The surface this binder covers is almost entirely helical, with a band of polar and charged side chains beside a small aromatic patch. It belongs to a lysozyme inhibitor LprI-like N-terminal domain-containing protein from Methylococcaceae, and the 66-residue minibinder meets it mainly with its second and third helices.

Target sequence: MASANAADSIDNCLEKANTQLEINLCDNDEQSLADKELNQIYQAVLKQHQNNKKFIEKLKNSQRAWLKWRDAEMEAIFPEKDQPGYYGSSFAGCWANQLALLTRERSRQLKIWLEGIEEGDICSGSYPIKQ

Starting binder sequence: VSEFEKRVVEAFEPIYEEFLRKGLLLSFLRDKITNFVTENVSVEEFAEGMEIFDKQYDIFKALVLQ

The predicted pose of the binder on its target:
């Protein structure tokens, strides 16, 4: 599978980069991959659970709330993002890296609705049971 | 061009104009793609959308490299 390919792709991108702009674009591509993966996982959950309309409504609300939280968290991490030059020329890359971290954590949370939790966990809620 | 792709392009046109005018970060575009997917894209439309969204990202990335 392609898990090693993702790591190789960022390393290959950085190896070829000659300017700070090119390095920042490598980080943007990595963030773009994380974002694409989140969208794929979110849509997979919607599809797998599509017959549970109440859950789907609640999940959509949860995702909307996560997006609002994500934007606020990024502003807390970089409170001076609107001050030109404050963070230097690597800022776009640093922003992309932090955003990718938040995005991958959300992806892990959403995957629970695909992978399920162990049988016998009485706190399962809407999570499926592994079998 | 499908009607869905026309909807995507039209939704992103004002974002594209703001990007050019204000010099927004490229990662801002990807955030807007996720917002669009969350609010506007059905499960059935998403399979077609994956290539369309990558195409929009690549257009903006090429503008950054100019």

Every structure and binding effect here is computed, not measured. Each design applies its swaps to the best design so far and is compared with it.

With D31A, the binder's predicted affinity rises. In helix 2, D31 forms a salt bridge with target R70 but also sits near the negative target D71. Alanine holds R70 through a backbone hydrogen bond instead, and relief from repulsion probably outweighs the lost bridge. The swap is kept.

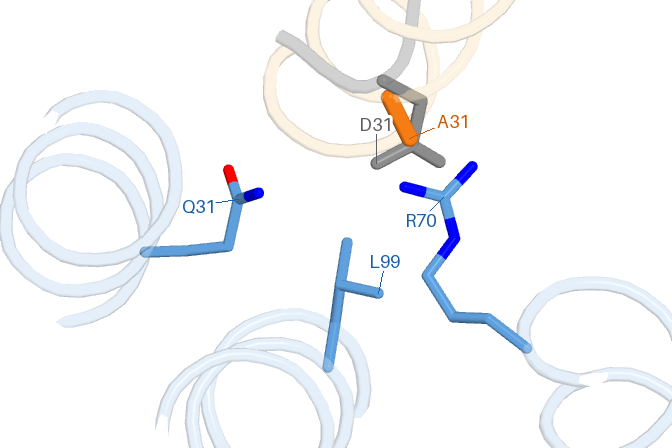
D31A near target Q31, R70 and L99, with the old side chain gray, the new one orange and target residues blue. These views use one predicted model apiece and draw its polar contacts as dashes; only those that persist from model to model count as bonds in the text.

Y57L is likely very detrimental to binding. The tyrosine, in helix 3, hydrogen-bonds to target N28 and S32. A leucine side chain can make neither bond, and this design has no reliable modelled position on the target, so Y57 stays.

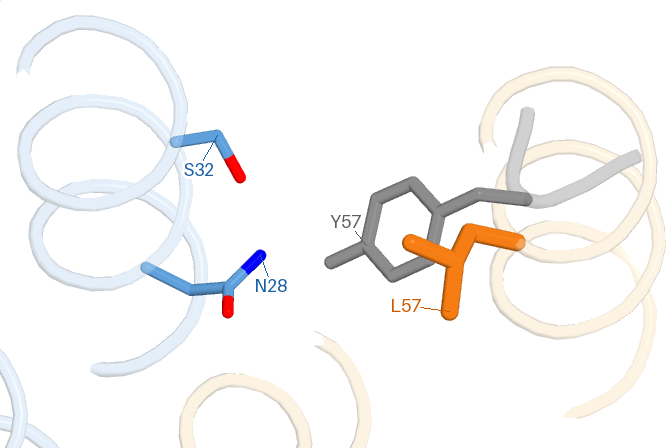
Y57L beside target N28 and S32.

If T38Y is built in, the target is predicted to find the binder a much tighter partner. From helix 2, threonine rests against target Q63 and L67. Tyrosine keeps both, reaches target Y42, hydrogen-bonds to target N39 and adds a backbone hydrogen bond with target R64. Its ring seems to fill space that threonine leaves empty, and it is carried forward.

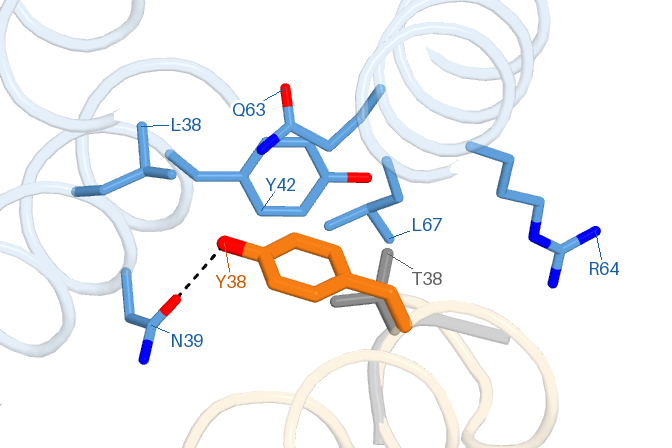
T38Y among target N39, Y42, Q63, R64 and L67.

With F28Q, computed affinity goes up. This helix 2 phenylalanine lies against target K81 and W95, while glutamine touches only W95. The contacts do not explain the gain, though the rigid ring may fit poorly here. Glutamine is adopted.

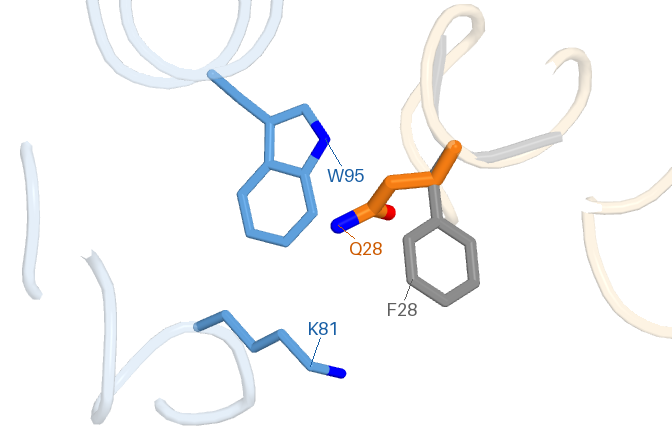
F28Q next to target K81 and W95.

E39K is expected to harm binding. Near the end of helix 2, glutamate lies along target R64 and forms a salt bridge with it. Lysine, positive like the arginine, retains only the backbone hydrogen bond, so E39 remains.

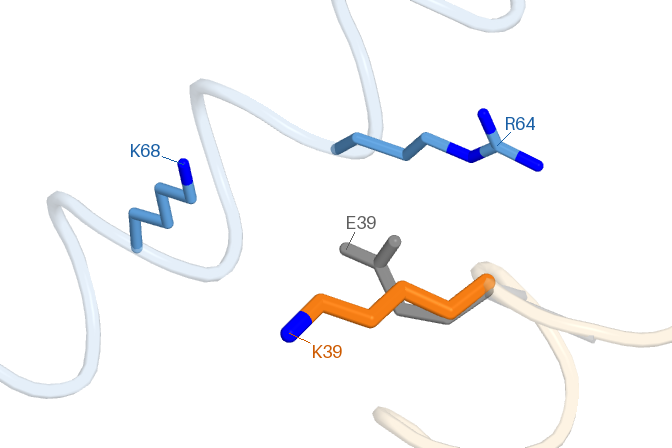
E39K near target R64 and K68.

Introducing F46A makes the binder a far looser partner in the prediction. The helix 3 phenylalanine presses against target Y42 and Q43, whereas alanine hardly reaches Q43. Binder Y38 and E39 also lose hydrogen bonds, suggesting that the ring helps seat helix 2 as well. The swap is dropped.

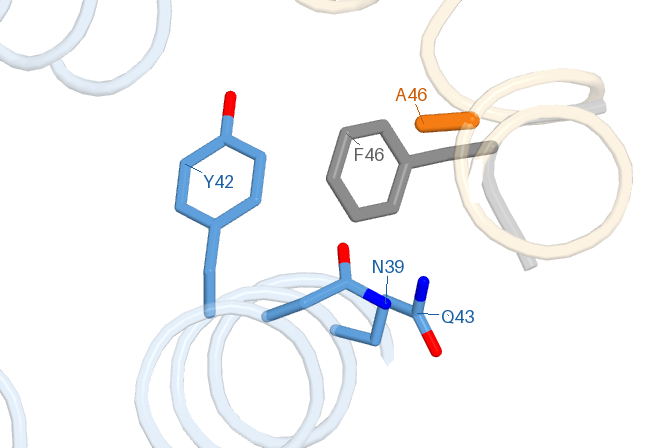
F46A facing target N39, Y42 and Q43.

With I33M, modelled affinity rises. Neither residue makes a lasting contact with the target from this helix 2 position, so the cause is unclear and may lie in the binder's own packing. Methionine joins the best design so far.

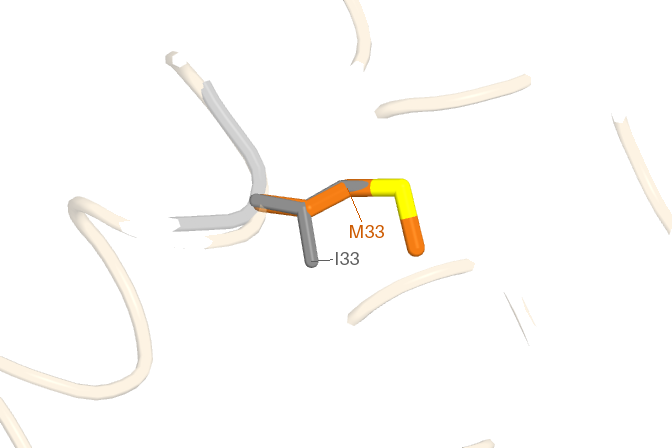
I33M, with no target residue close enough to draw.

F53S is predicted to be highly damaging to binding. The helix 3 phenylalanine only grazes target D35 and N39, yet with serine the binder cannot be placed with confidence. A small polar residue may remove hydrophobic bulk that supports the binding face. Serine is set aside.

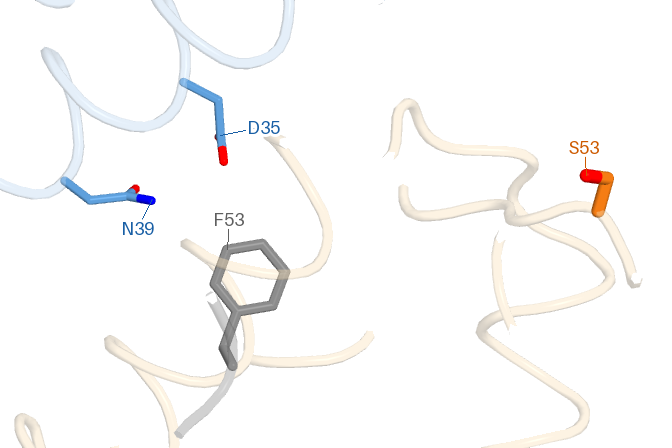
F53S laid onto the earlier design's pose, near target D35 and N39.

If M50S and F53L go in together, the target is expected to gain a tighter partner. In helix 3, serine gives up most of methionine's contact with target N39, and leucine brushes target D35 and N39 as phenylalanine does. Elsewhere, binder T34 regains a hydrogen bond to target D35, and binder S27 settles against target A96. Helix 2 may sit better, but neither swap can be credited alone. Both are kept.

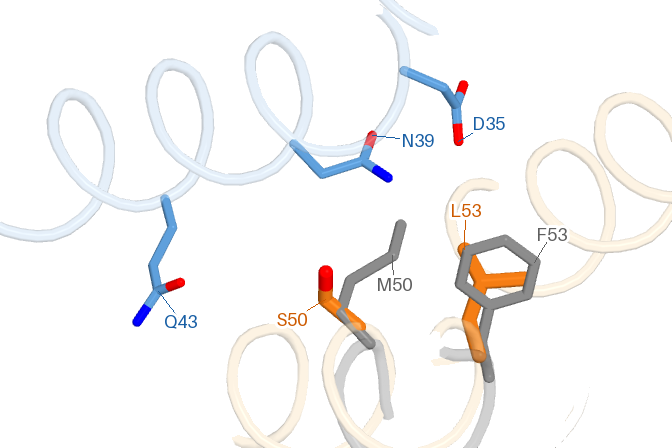
M50S and F53L near target D35, N39 and Q43.

With N35T, predicted affinity stays about where it was. The helix 2 asparagine hydrogen-bonds to target R70 and D71, and threonine only to R70. A backbone hydrogen bond from binder A31 to that arginine returns and may offset the loss. N35 stays.

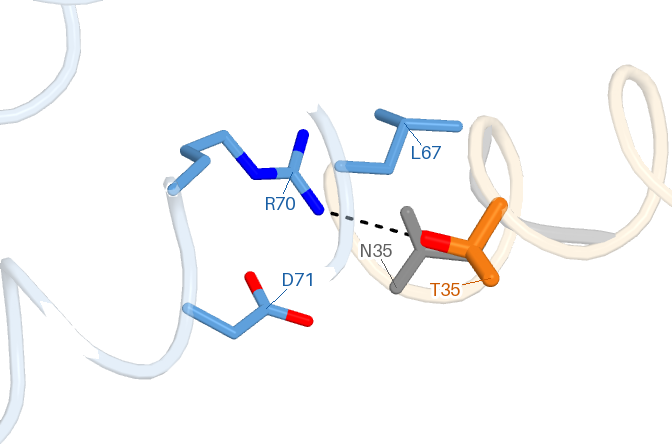
N35T beside target L67, R70 and D71.

N40H is likely neutral for binding. At the end of helix 2, asparagine and histidine both merely skim target R64, so there is little to gain or lose. The swap is not taken up.

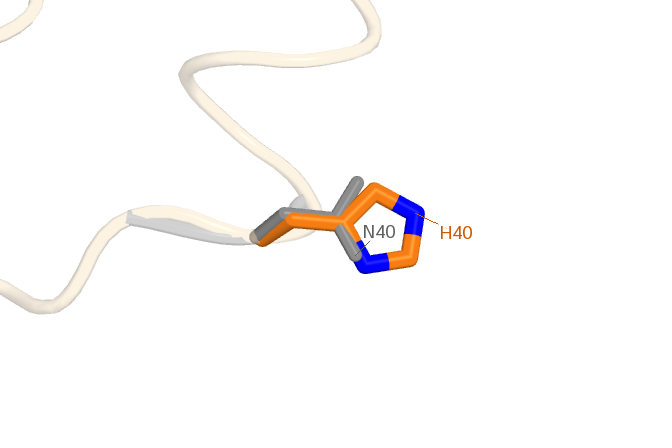
N40H, with no target residue near enough to show.

Engineering in Q28E leaves the binder an essentially unchanged partner in the model. Glutamate keeps glutamine's contact with target W95 and adds a salt bridge to target K81, in a loop. The cost of stripping water from both charges may cancel their attraction. Q28 is retained.

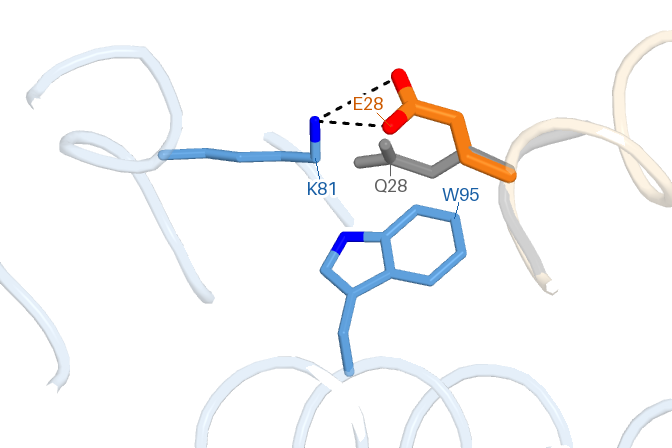
Q28E next to target K81 and W95.

With R7K and S27A, computed affinity holds roughly steady. Binder position 7, in helix 1, has no stable target contact either way. In helix 2, alanine loses serine's contact with target Q31 but still touches target A96 and keeps the backbone hydrogen bond to target N28. Neither swap is carried forward.

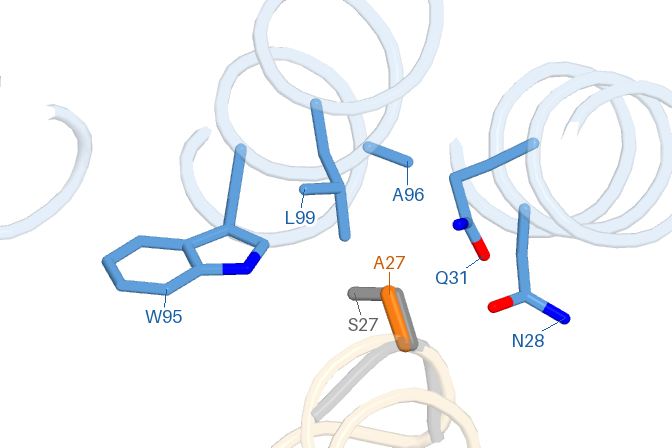
S27A among target N28, Q31, W95, A96 and L99.

Together, T34K and S50E are likely very harmful to binding. Lysine trades threonine's hydrogen bond to target D35 for a salt bridge and reaches target L67. Glutamate meets target N39 more fully than serine does, but brings a negative charge close to that same D35, and binder Y38 stops packing against target N39. Repulsion, crowding or both could be responsible, and the pair is discarded.

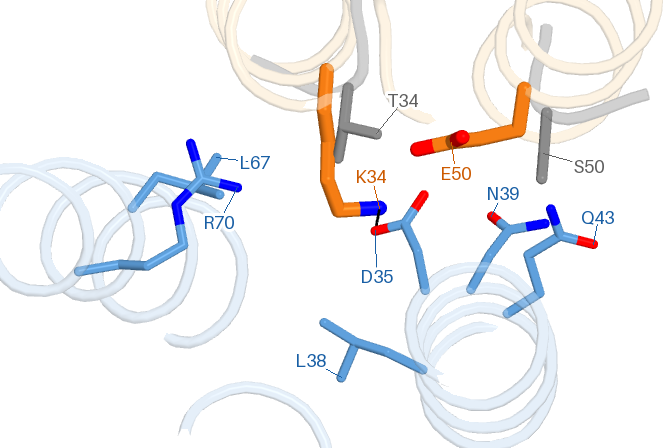
T34K and S50E around target D35, N39, Q43 and L67.

If N40D is introduced, the target is predicted to find much the same partner. Like asparagine, aspartate makes only glancing contact with target R64, and no salt bridge forms despite the opposite charges. N40 remains.

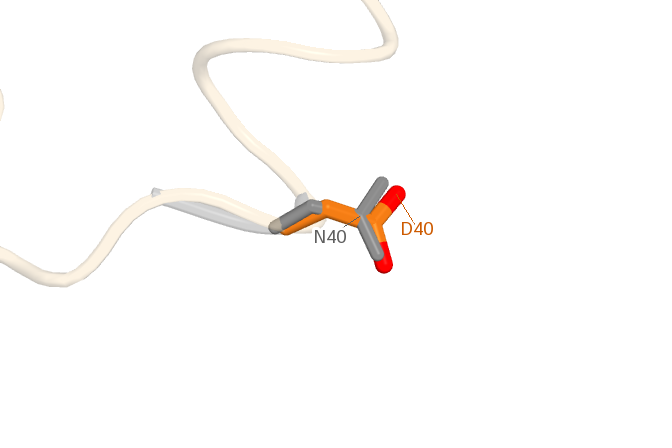
N40D, with no target residue within drawing range.

With Q28I, modelled affinity hardly moves, and glutamine stays. Both side chains lean on target W95. Since glutamine, glutamate and isoleucine fare alike here, the earlier gain probably comes from removing phenylalanine rather than from adding polarity.

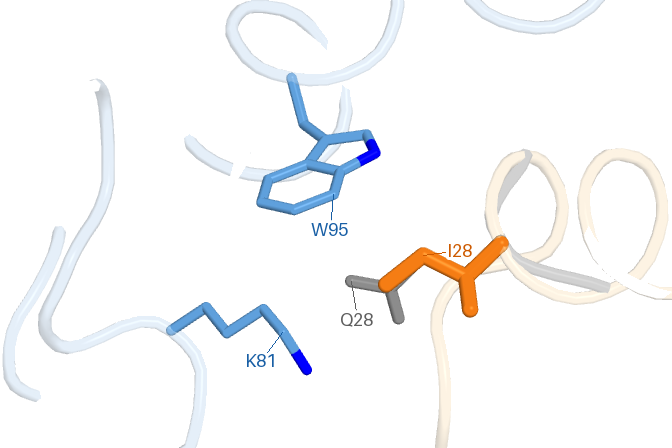
Q28I beside target K81 and W95.

R30D is expected to be severely detrimental to binding. The helix 2 arginine lies across target S32 and forms a salt bridge with target D35. Aspartate, short and negative, loses both and only brushes target Q31, while binder S27 loses its backbone hydrogen bond to target N28. Charge and reach may both matter, and R30 is kept.

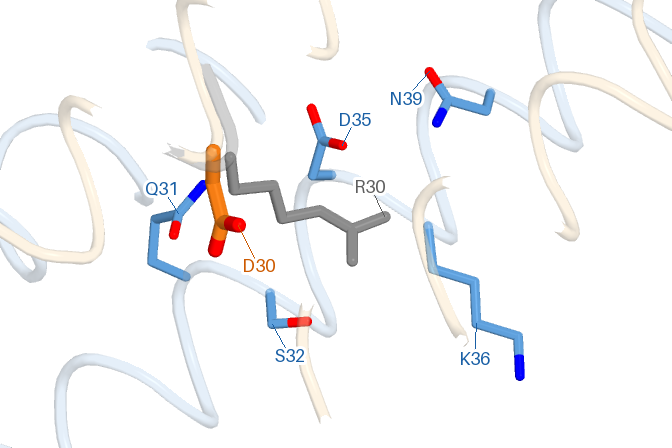
R30D near target Q31, S32, D35, K36 and N39.

The best design overall carries F28Q, D31A, I33M, T38Y, M50S and F53L. Its complex is modelled with confidence, and it is predicted to bind far better than the start.

Final binder sequence: VSEFEKRVVEAFEPIYEEFLRKGLLLSQLRAKMTNFVYENVSVEEFAEGSEILDKQYDIFKALVLQ

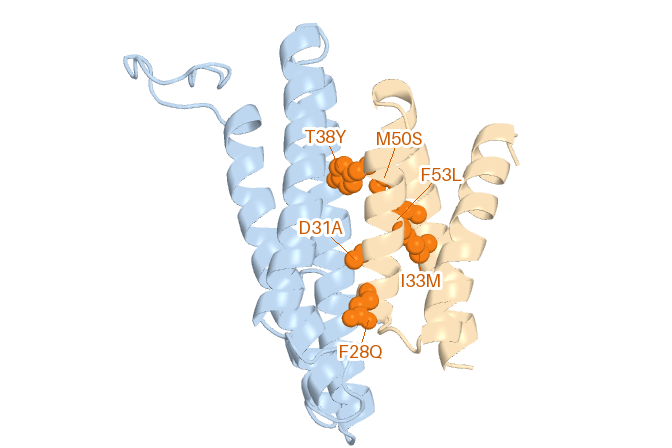
The whole final complex, with the target pale blue, the binder pale orange and side chains that differ from the start as orange spheres.

Against this target, the predictions favor aromatic anchors on the binder: Y38 reaching target N39 and Y42, F46 against target Y42 and Q43, and Y57 hydrogen-bonding to target N28. They also favor a long positive side chain at binder position 30, facing target D35, and glutamate over lysine at 39, facing target R64. Binder L25 covers the aromatic patch at target F91 and W95, though no swap tests it.

Around these anchors, the binder does better in the predictions with alanine than aspartate at 31, and with methionine than isoleucine at 33. Position 53 appears to need a sizeable hydrophobic residue, with leucine working well alongside S50. Position 40 is tolerant, 35 accepts threonine, and 28 takes varied non-aromatic side chains. The choices to avoid are shrinking the aromatic anchors, reversing the charges at 30 or 39, placing phenylalanine at 28 or serine at 53, and combining K34 with E50 around target D35.